Side-chain changes in a minibinder against an Hpt domain protein

The binder covers a helical surface on an Hpt domain protein from an unclassified Methyloversatilis. Leucines and an isoleucine make one side of this surface greasy, while the other presents glycines, a serine and an asparagine. The binder has 78 residues and meets the target with its second and third helices and the loop between them. All structures and binding effects described here come from computation, and none has been measured in a lab.

Target sequence: MPPDSDIAANPVIDAVRIDDLRALLGDALDDILRTWLEDAPAGLAAARRAGQAGEPDALIKAIHGVKGSAGNVGAIELSEVSGVLERRLKRADPALDLDAELTRLDTCYTRAACHIRTLIRS

Starting binder: PSRAERREAERGARRQARENRRLKRQVEELNGAGKLSAKEYSGLEQLLELTADFIELGFPGAADMFFDFIAGKAEAAA

In silico complex, binder last:
């Protein structure tokens, strides 16, 4: 009952993680965030190509990369949704609609990117 | 990606891992020489770990950004 509140959805950005990275990196964080924004779509595209090619190991690896890198930069919604997808892929979940799930990840990335752009100071 | 592209990416990742280990040793030497505060040392160690993560995850661009930052801090401390 309590876990079914509307706040159960992950925040888009882990503000504590961002603050910790800013303390460590100062202004260099901006370039790192920009680099991730540029690179993450290639990871999602690699996942889509692997899915279309019927290559489950490559697909899992691509999703793992998106999950890990998103977590590292504080894109926690994308990281958590990618993690759920990775688990379902490893279990070969027969109910999985891969195209729908990859589209969901694209949407999570778009939300993260919009938020991250407001965090970049330069 | 082709087999050749995957092998080249793996060689790139091994090169970056060697660079990260070299930079870690440099940071440890600076710390042992008293050139880093405890906070500076702790921060650089955290960044070296993040760099290793990005290398393993296949994000060499981000790893290079961490290299540049860490190397700049090490040079300033020397």
């Amino acid at each position: 009952m309590p876990p079914d509140s509307d706040i159960a959805a992950n925040p888009v950005i882990d503000a504590v993680r961002i603050d910790d990275l800013r303390a460590l990196l100062g202004d260099a964080l901006d370039d790192i965030l920009r680099t991730w924004l540029e690179d993450a779509p290639a990871g999602l595209a690699a996942a889509r190509r692997a899915g279309q090619a019927g290559e489950p190991d490559a697909l899992i690896k691509a999703i793992h990369g998106v999950k890990g890198s998103a977590g590292n930069v504080g894109a926690i919604e994308l990281s958590e949704v990618s993690g759920v997808l990775e688990r379902r892929l490893k279990r070969a979940d027969p109910a999985l609609d891969l195209d729908a799930e990859l589209t969901r990840l694209d949407t999570c990335y778009t939300r993260a990117a919009c938020h991250i752009r407001t965090l970049i100071r330069s | 990606p082709s087999r050749a592209e995957r092998r080249e990416a793996e060689r790139g990742a091994r090169r970056q891992a060697r660079e990260n280990r070299r930079l870690k040793r440099q940071v440890e030497e600076l710390n042992g020489a008293g050139k880093l505060s405890a906070k500076e040392y702790s921060g650089l160690e955290q960044l070296l770990e993040l760099t290793a993560d990005f290398i393993e995850l296949g994000f060499p661009g981000a790893a290079d950004m961490f290299f540049d930052f860490i190397a700049g801090k090490a040079e300033a401390a020397a």

Each mutant is compared with the parent sequence, meaning the best design up to that point. Mutations always refer to the binder.

F59M changes a loop phenylalanine that rests against the target's W36, D39, G65 and S69. The mutant is predicted to bind far worse. It has no reliable placement on the target, so new contacts cannot be read. Methionine is still hydrophobic, which suggests that the flat, rigid shape of the ring matters too.

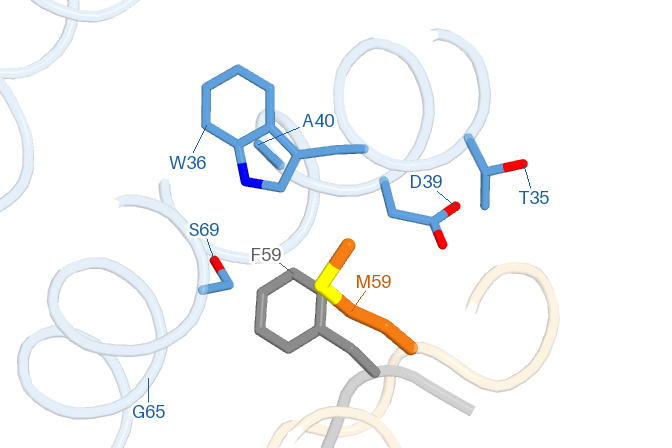
F59M, with the old side chain in gray, the new one in orange, and target residues including W36, D39, G65 and S69 in blue. Dashes in these pictures mark polar contacts in a single prediction; only those that persist from model to model count as bonds in the text.

L57A shortens a helix 2 leucine that lies across the target's H64, G65, G68 and S69. This is expected to hurt. Alanine reaches only G65, although binder F54 picks up target V73 and binder F59 picks up target A40. Glycines leave a helix backbone exposed, and leucine probably covers that shallow patch as a methyl group cannot.

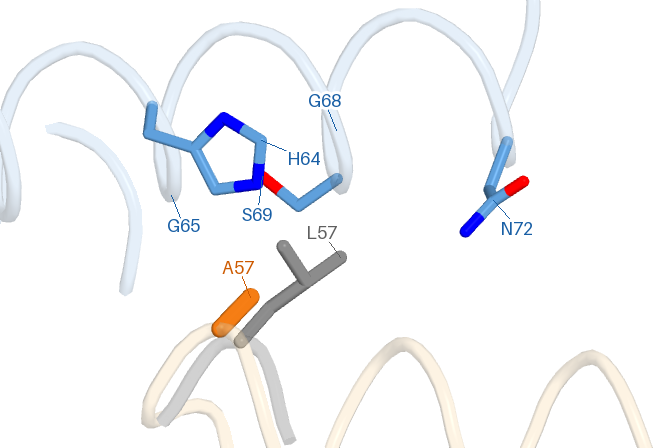
L57A beside target H64, G65, G68, S69 and N72.

L50Q puts an amide in place of the helix 2 leucine that touches the target's N72. Predicted binding is much worse, and no dependable complex emerges. Glutamine might seem a natural partner for asparagine, but the leucine's contribution is probably nonpolar packing.

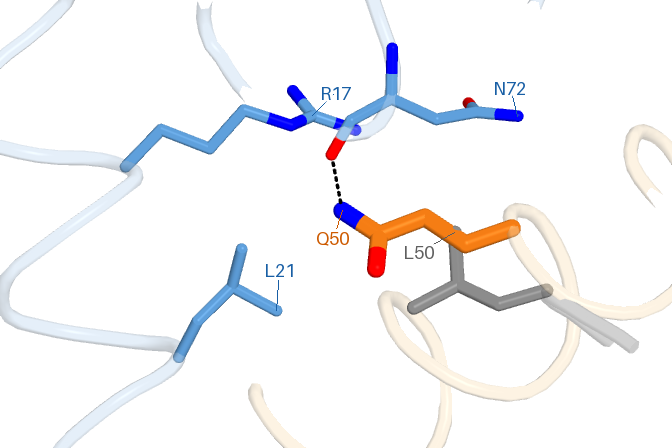
L50Q with target R17, L21 and N72.

On helix 3, F66W enlarges a ring that sits against the target's L25 and I32. The mutation is expected to hurt badly. The bound arrangement becomes uncertain, and one plausible reading is that the space beside these aliphatic residues fits a phenyl ring but not an indole.

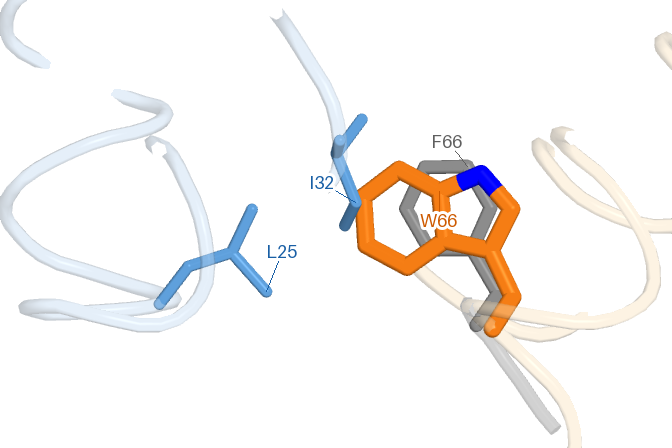
F66W next to target L25 and I32.

F67L alters the neighboring helix 3 phenylalanine, which has no consistent contact with the target. This mutant is predicted to bind far better and becomes the parent sequence. Leucine makes no lasting contact either, and the only addition is between binder F59 and target A40. The contacts do not explain so large a gain, though the binder's own helices may settle together more favorably.

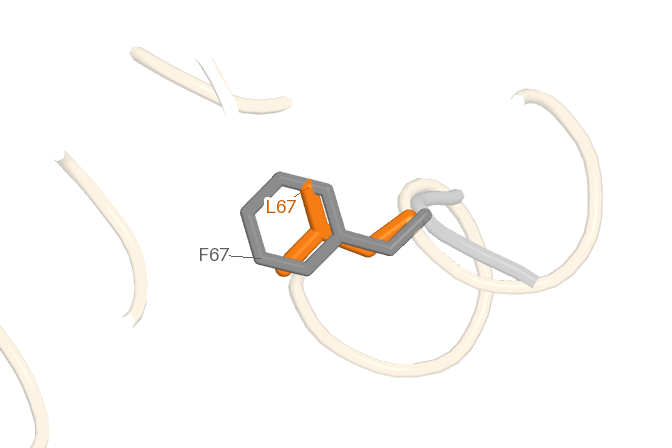
F67L, with no target residue near enough to be drawn.

With F67L carried forward, L57S places a small polar residue where leucine covers the target's H64, G65, G68 and S69. The result is predicted to bind worse. Serine retains only G65. Binder F54 gains target V73 and binder M65 gains target D31, while binder F59 loses target G65. As with alanine, the likely cost is leaving the glycine patch uncovered.

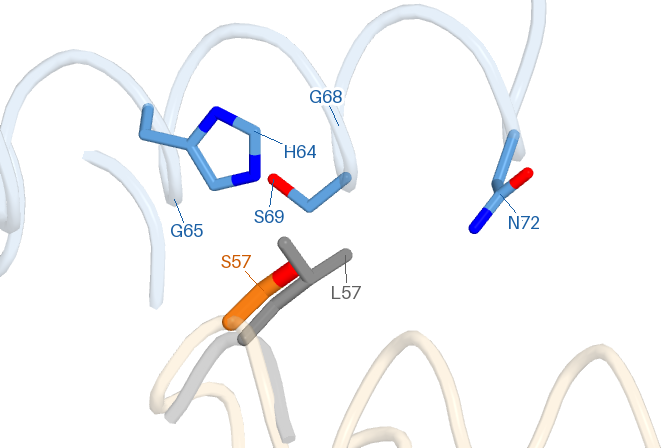
L57S against target H64, G65, G68, S69 and N72.

F66T swaps the ring that contacts target L25 and I32 for a short, branched side chain. It is expected to hurt a great deal. Threonine keeps I32 but loses L25, and new contacts from binder F54 to target I32 and V73, and from binder M65 to target D31, do not compensate. Taken with F66W, this suggests that the position needs enough hydrophobic reach to span both residues without excess bulk.

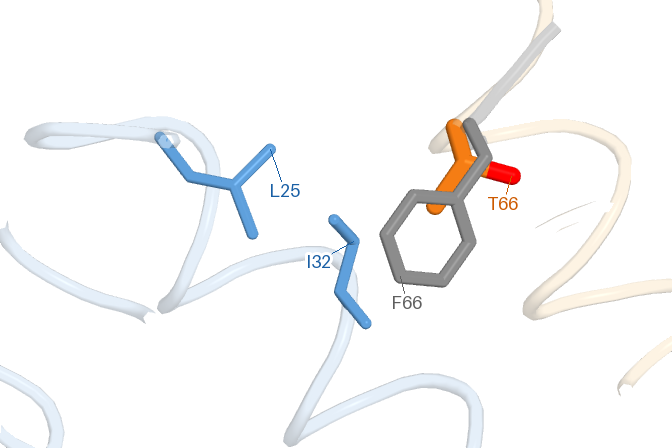
F66T with target L25 and I32.

L57Q offers a longer polar side chain in place of the leucine over the target's glycine patch. Binding is predicted to be worse. Glutamine touches target G65, G68 and S69 and hydrogen bonds to the S69 backbone, but it misses H64. Elsewhere, binder D53 hydrogen bonds to target N72, binder F54 gains target V73, and binder F59 loses target G65. The new hydrogen bonds may not repay the cost of stripping water from polar groups. Alanine, serine and glutamine all give up H64 and all offer less nonpolar surface than leucine.

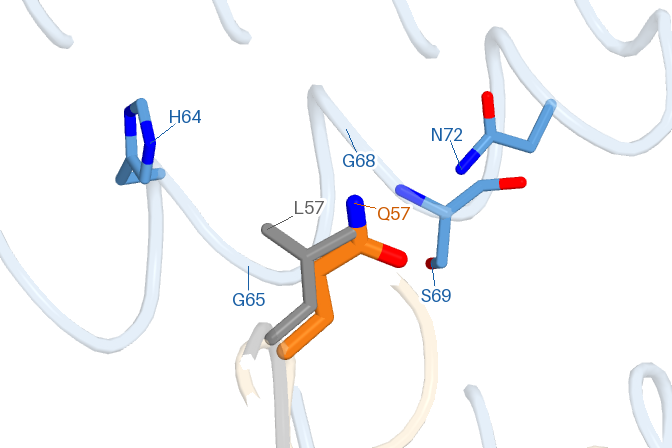
L57Q near target H64, G65, G68, S69 and N72.

F59Q replaces the loop ring, which in this parent sequence contacts the target's W36, D39, A40, G65 and S69. The mutant is predicted to bind much worse. Glutamine only grazes D39 and S69, and binder L57 loses target H64 and G65. The ring therefore seems both to fill its own site and to steady the nearby leucine.

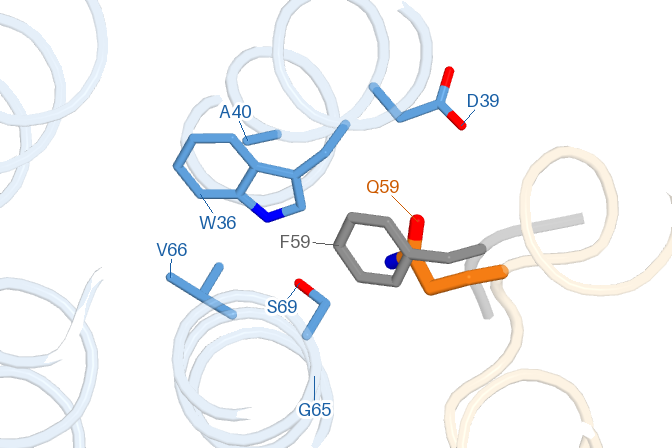
F59Q among target W36, D39, A40, G65, V66 and S69.

Q46W introduces a large aromatic group on helix 2, where glutamine touches the target's L24. This is expected to hurt severely, even though tryptophan reaches target R17, D20 and L21 as well as L24. Farther along, binder L57 loses target S69 and binder F59 loses target A40. The added bulk may shift the binder and loosen the loop end, so a richer set of local contacts need not mean a better interface.

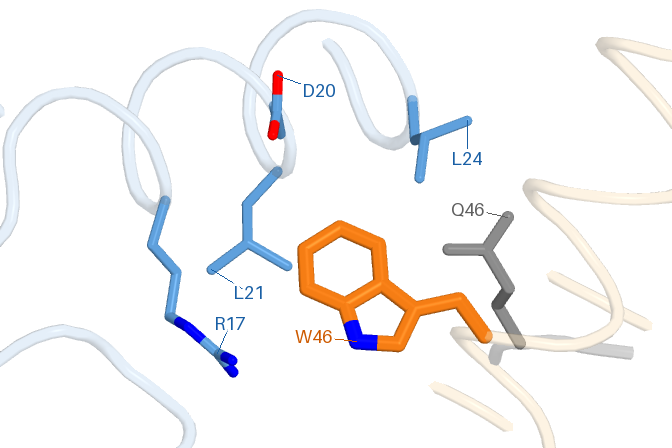
Q46W with target R17, D20, L21 and L24.

F69M exchanges the helix 3 ring lying on target L25 and A28 for a flexible chain. Far worse binding is predicted, with no trustworthy docked structure to inspect. As at binder position 59, methionine's hydrophobicity apparently cannot stand in for a broad aromatic face.

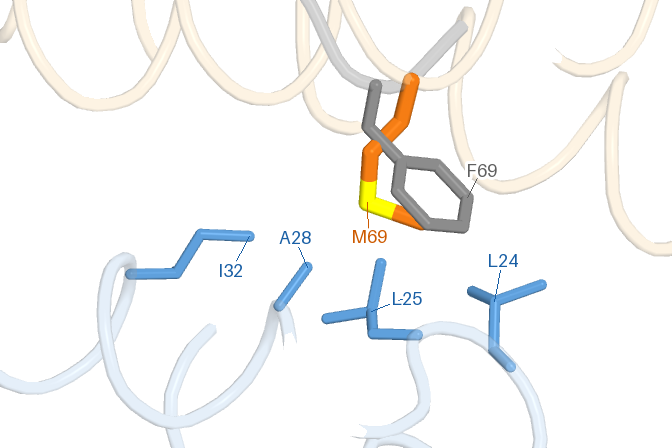
F69M beside target L24, L25, A28 and I32.

F59N puts a short amide where the loop phenylalanine spans from the target's W36 to its S69. It is expected to hurt heavily, and the mutant cannot be placed with confidence. Asparagine often suits loops, but here it probably leaves the ring's site unfilled.

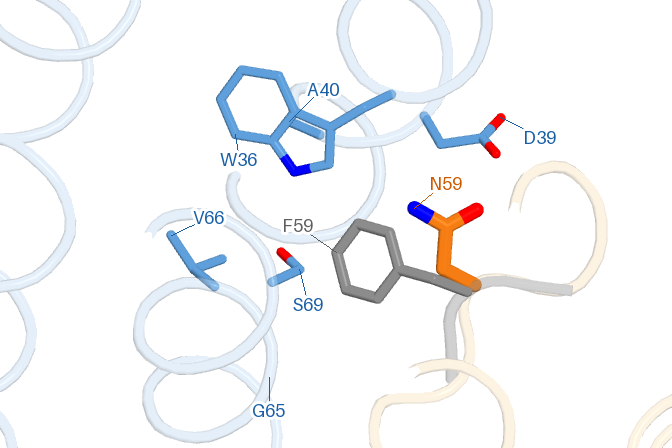
F59N laid onto the parent's pose, with target residues including W36, D39 and S69.

F59D brings a negative charge to the same site, where the ring's partners include target W36 and D39. This mutant is also predicted to bind far worse, again without a credible bound arrangement. Repulsion from D39 could contribute, but the neutral replacements fare badly too, so loss of the ring is the simpler explanation.

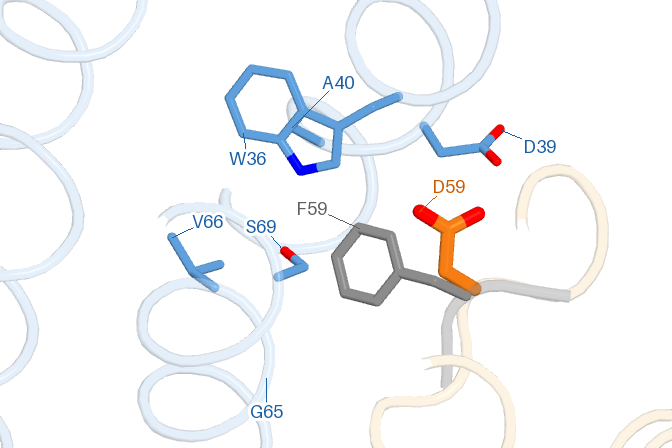
F59D laid onto the parent's pose, with target residues including W36, D39 and G65.

L47K substitutes lysine for the helix 2 leucine that meets the target's L24 and L25. The change is expected to hurt greatly. No convincing complex is found, plausibly because a charged amine would have to sit against leucines with nothing to pair with.

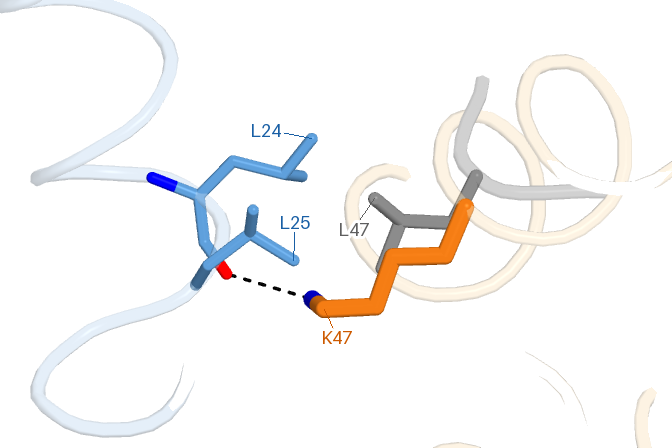
L47K facing target L24 and L25.

F54Y adds a hydroxyl to the helix 2 ring that leans on the target's S69 and N72. Small as the change is, the mutant is predicted to bind much worse, and its position on the target is unresolved. The ring tip may lie where a hydroxyl finds neither room nor a hydrogen bond partner.

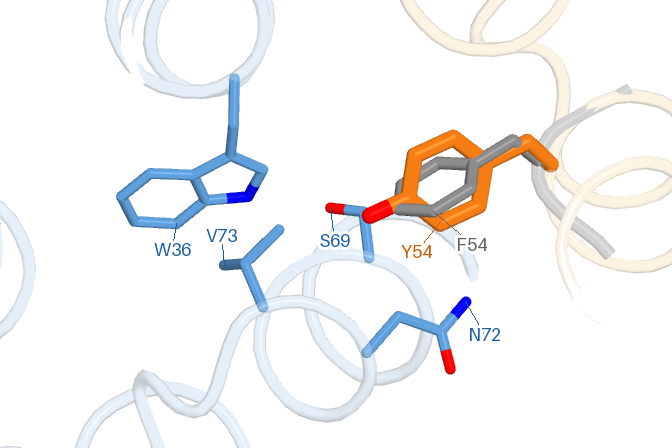
F54Y with target W36, S69, N72 and V73.

A62I enlarges a helix 3 alanine that only brushes the target's T35 and D39. This is expected to help, and the mutation is kept. Isoleucine settles against target T35 and W36, and binder M65 extends to target D31 and T35. In exchange, binder L57 loses target S69, and binder F59 loses target W36 and A40. The branched side chain probably fills space that alanine leaves open, taking over W36 from the loop ring.

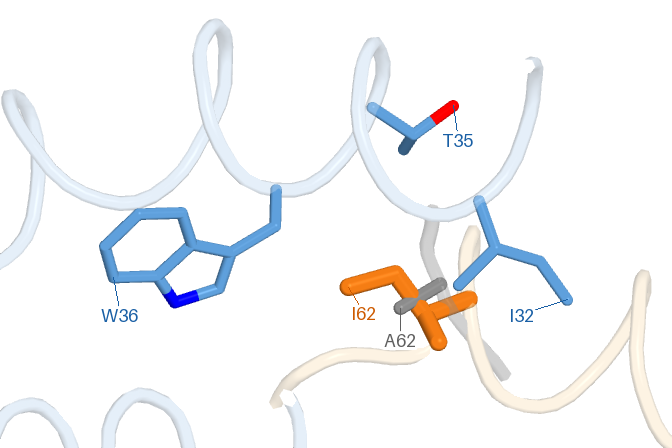
A62I next to target I32, T35 and W36.

The best design overall is F67L+A62I. It is predicted to bind far better than the starting binder, and its interface is modelled with confidence.

Final binder: PSRAERREAERGARRQARENRRLKRQVEELNGAGKLSAKEYSGLEQLLELTADFIELGFPGIADMFLDFIAGKAEAAA

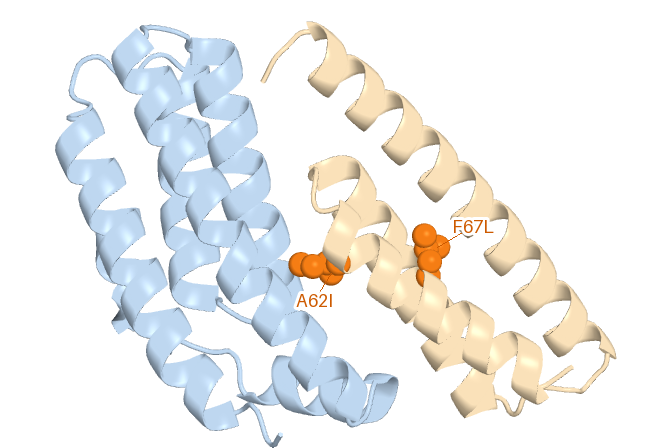
The whole final complex, with the target in pale blue, the binder in pale orange and the side chains of F67L+A62I as orange spheres.

For this target, the predictions favor a closely fitted, mostly nonpolar binder face. The greasy patch formed by target L24, L25, A28 and I32 is best met by binder L47, M65, F66 and F69, with glutamine preferred over tryptophan at position 46. The target's stretch from H64 to N72 suits leucines at binder positions 50 and 57 and phenylalanine at 54, while another phenylalanine at 59 bridges to target D39. Isoleucine is favored over alanine at binder position 62, against target T35 and W36, and leucine over phenylalanine at 67, away from direct contact.

The predictions argue against polar or charged replacements for the contacting leucines and phenylalanines, even where a hydrogen bond results. They also disfavor seemingly conservative swaps of the interface rings: methionine at 59 or 69, tyrosine at 54 and tryptophan at 66.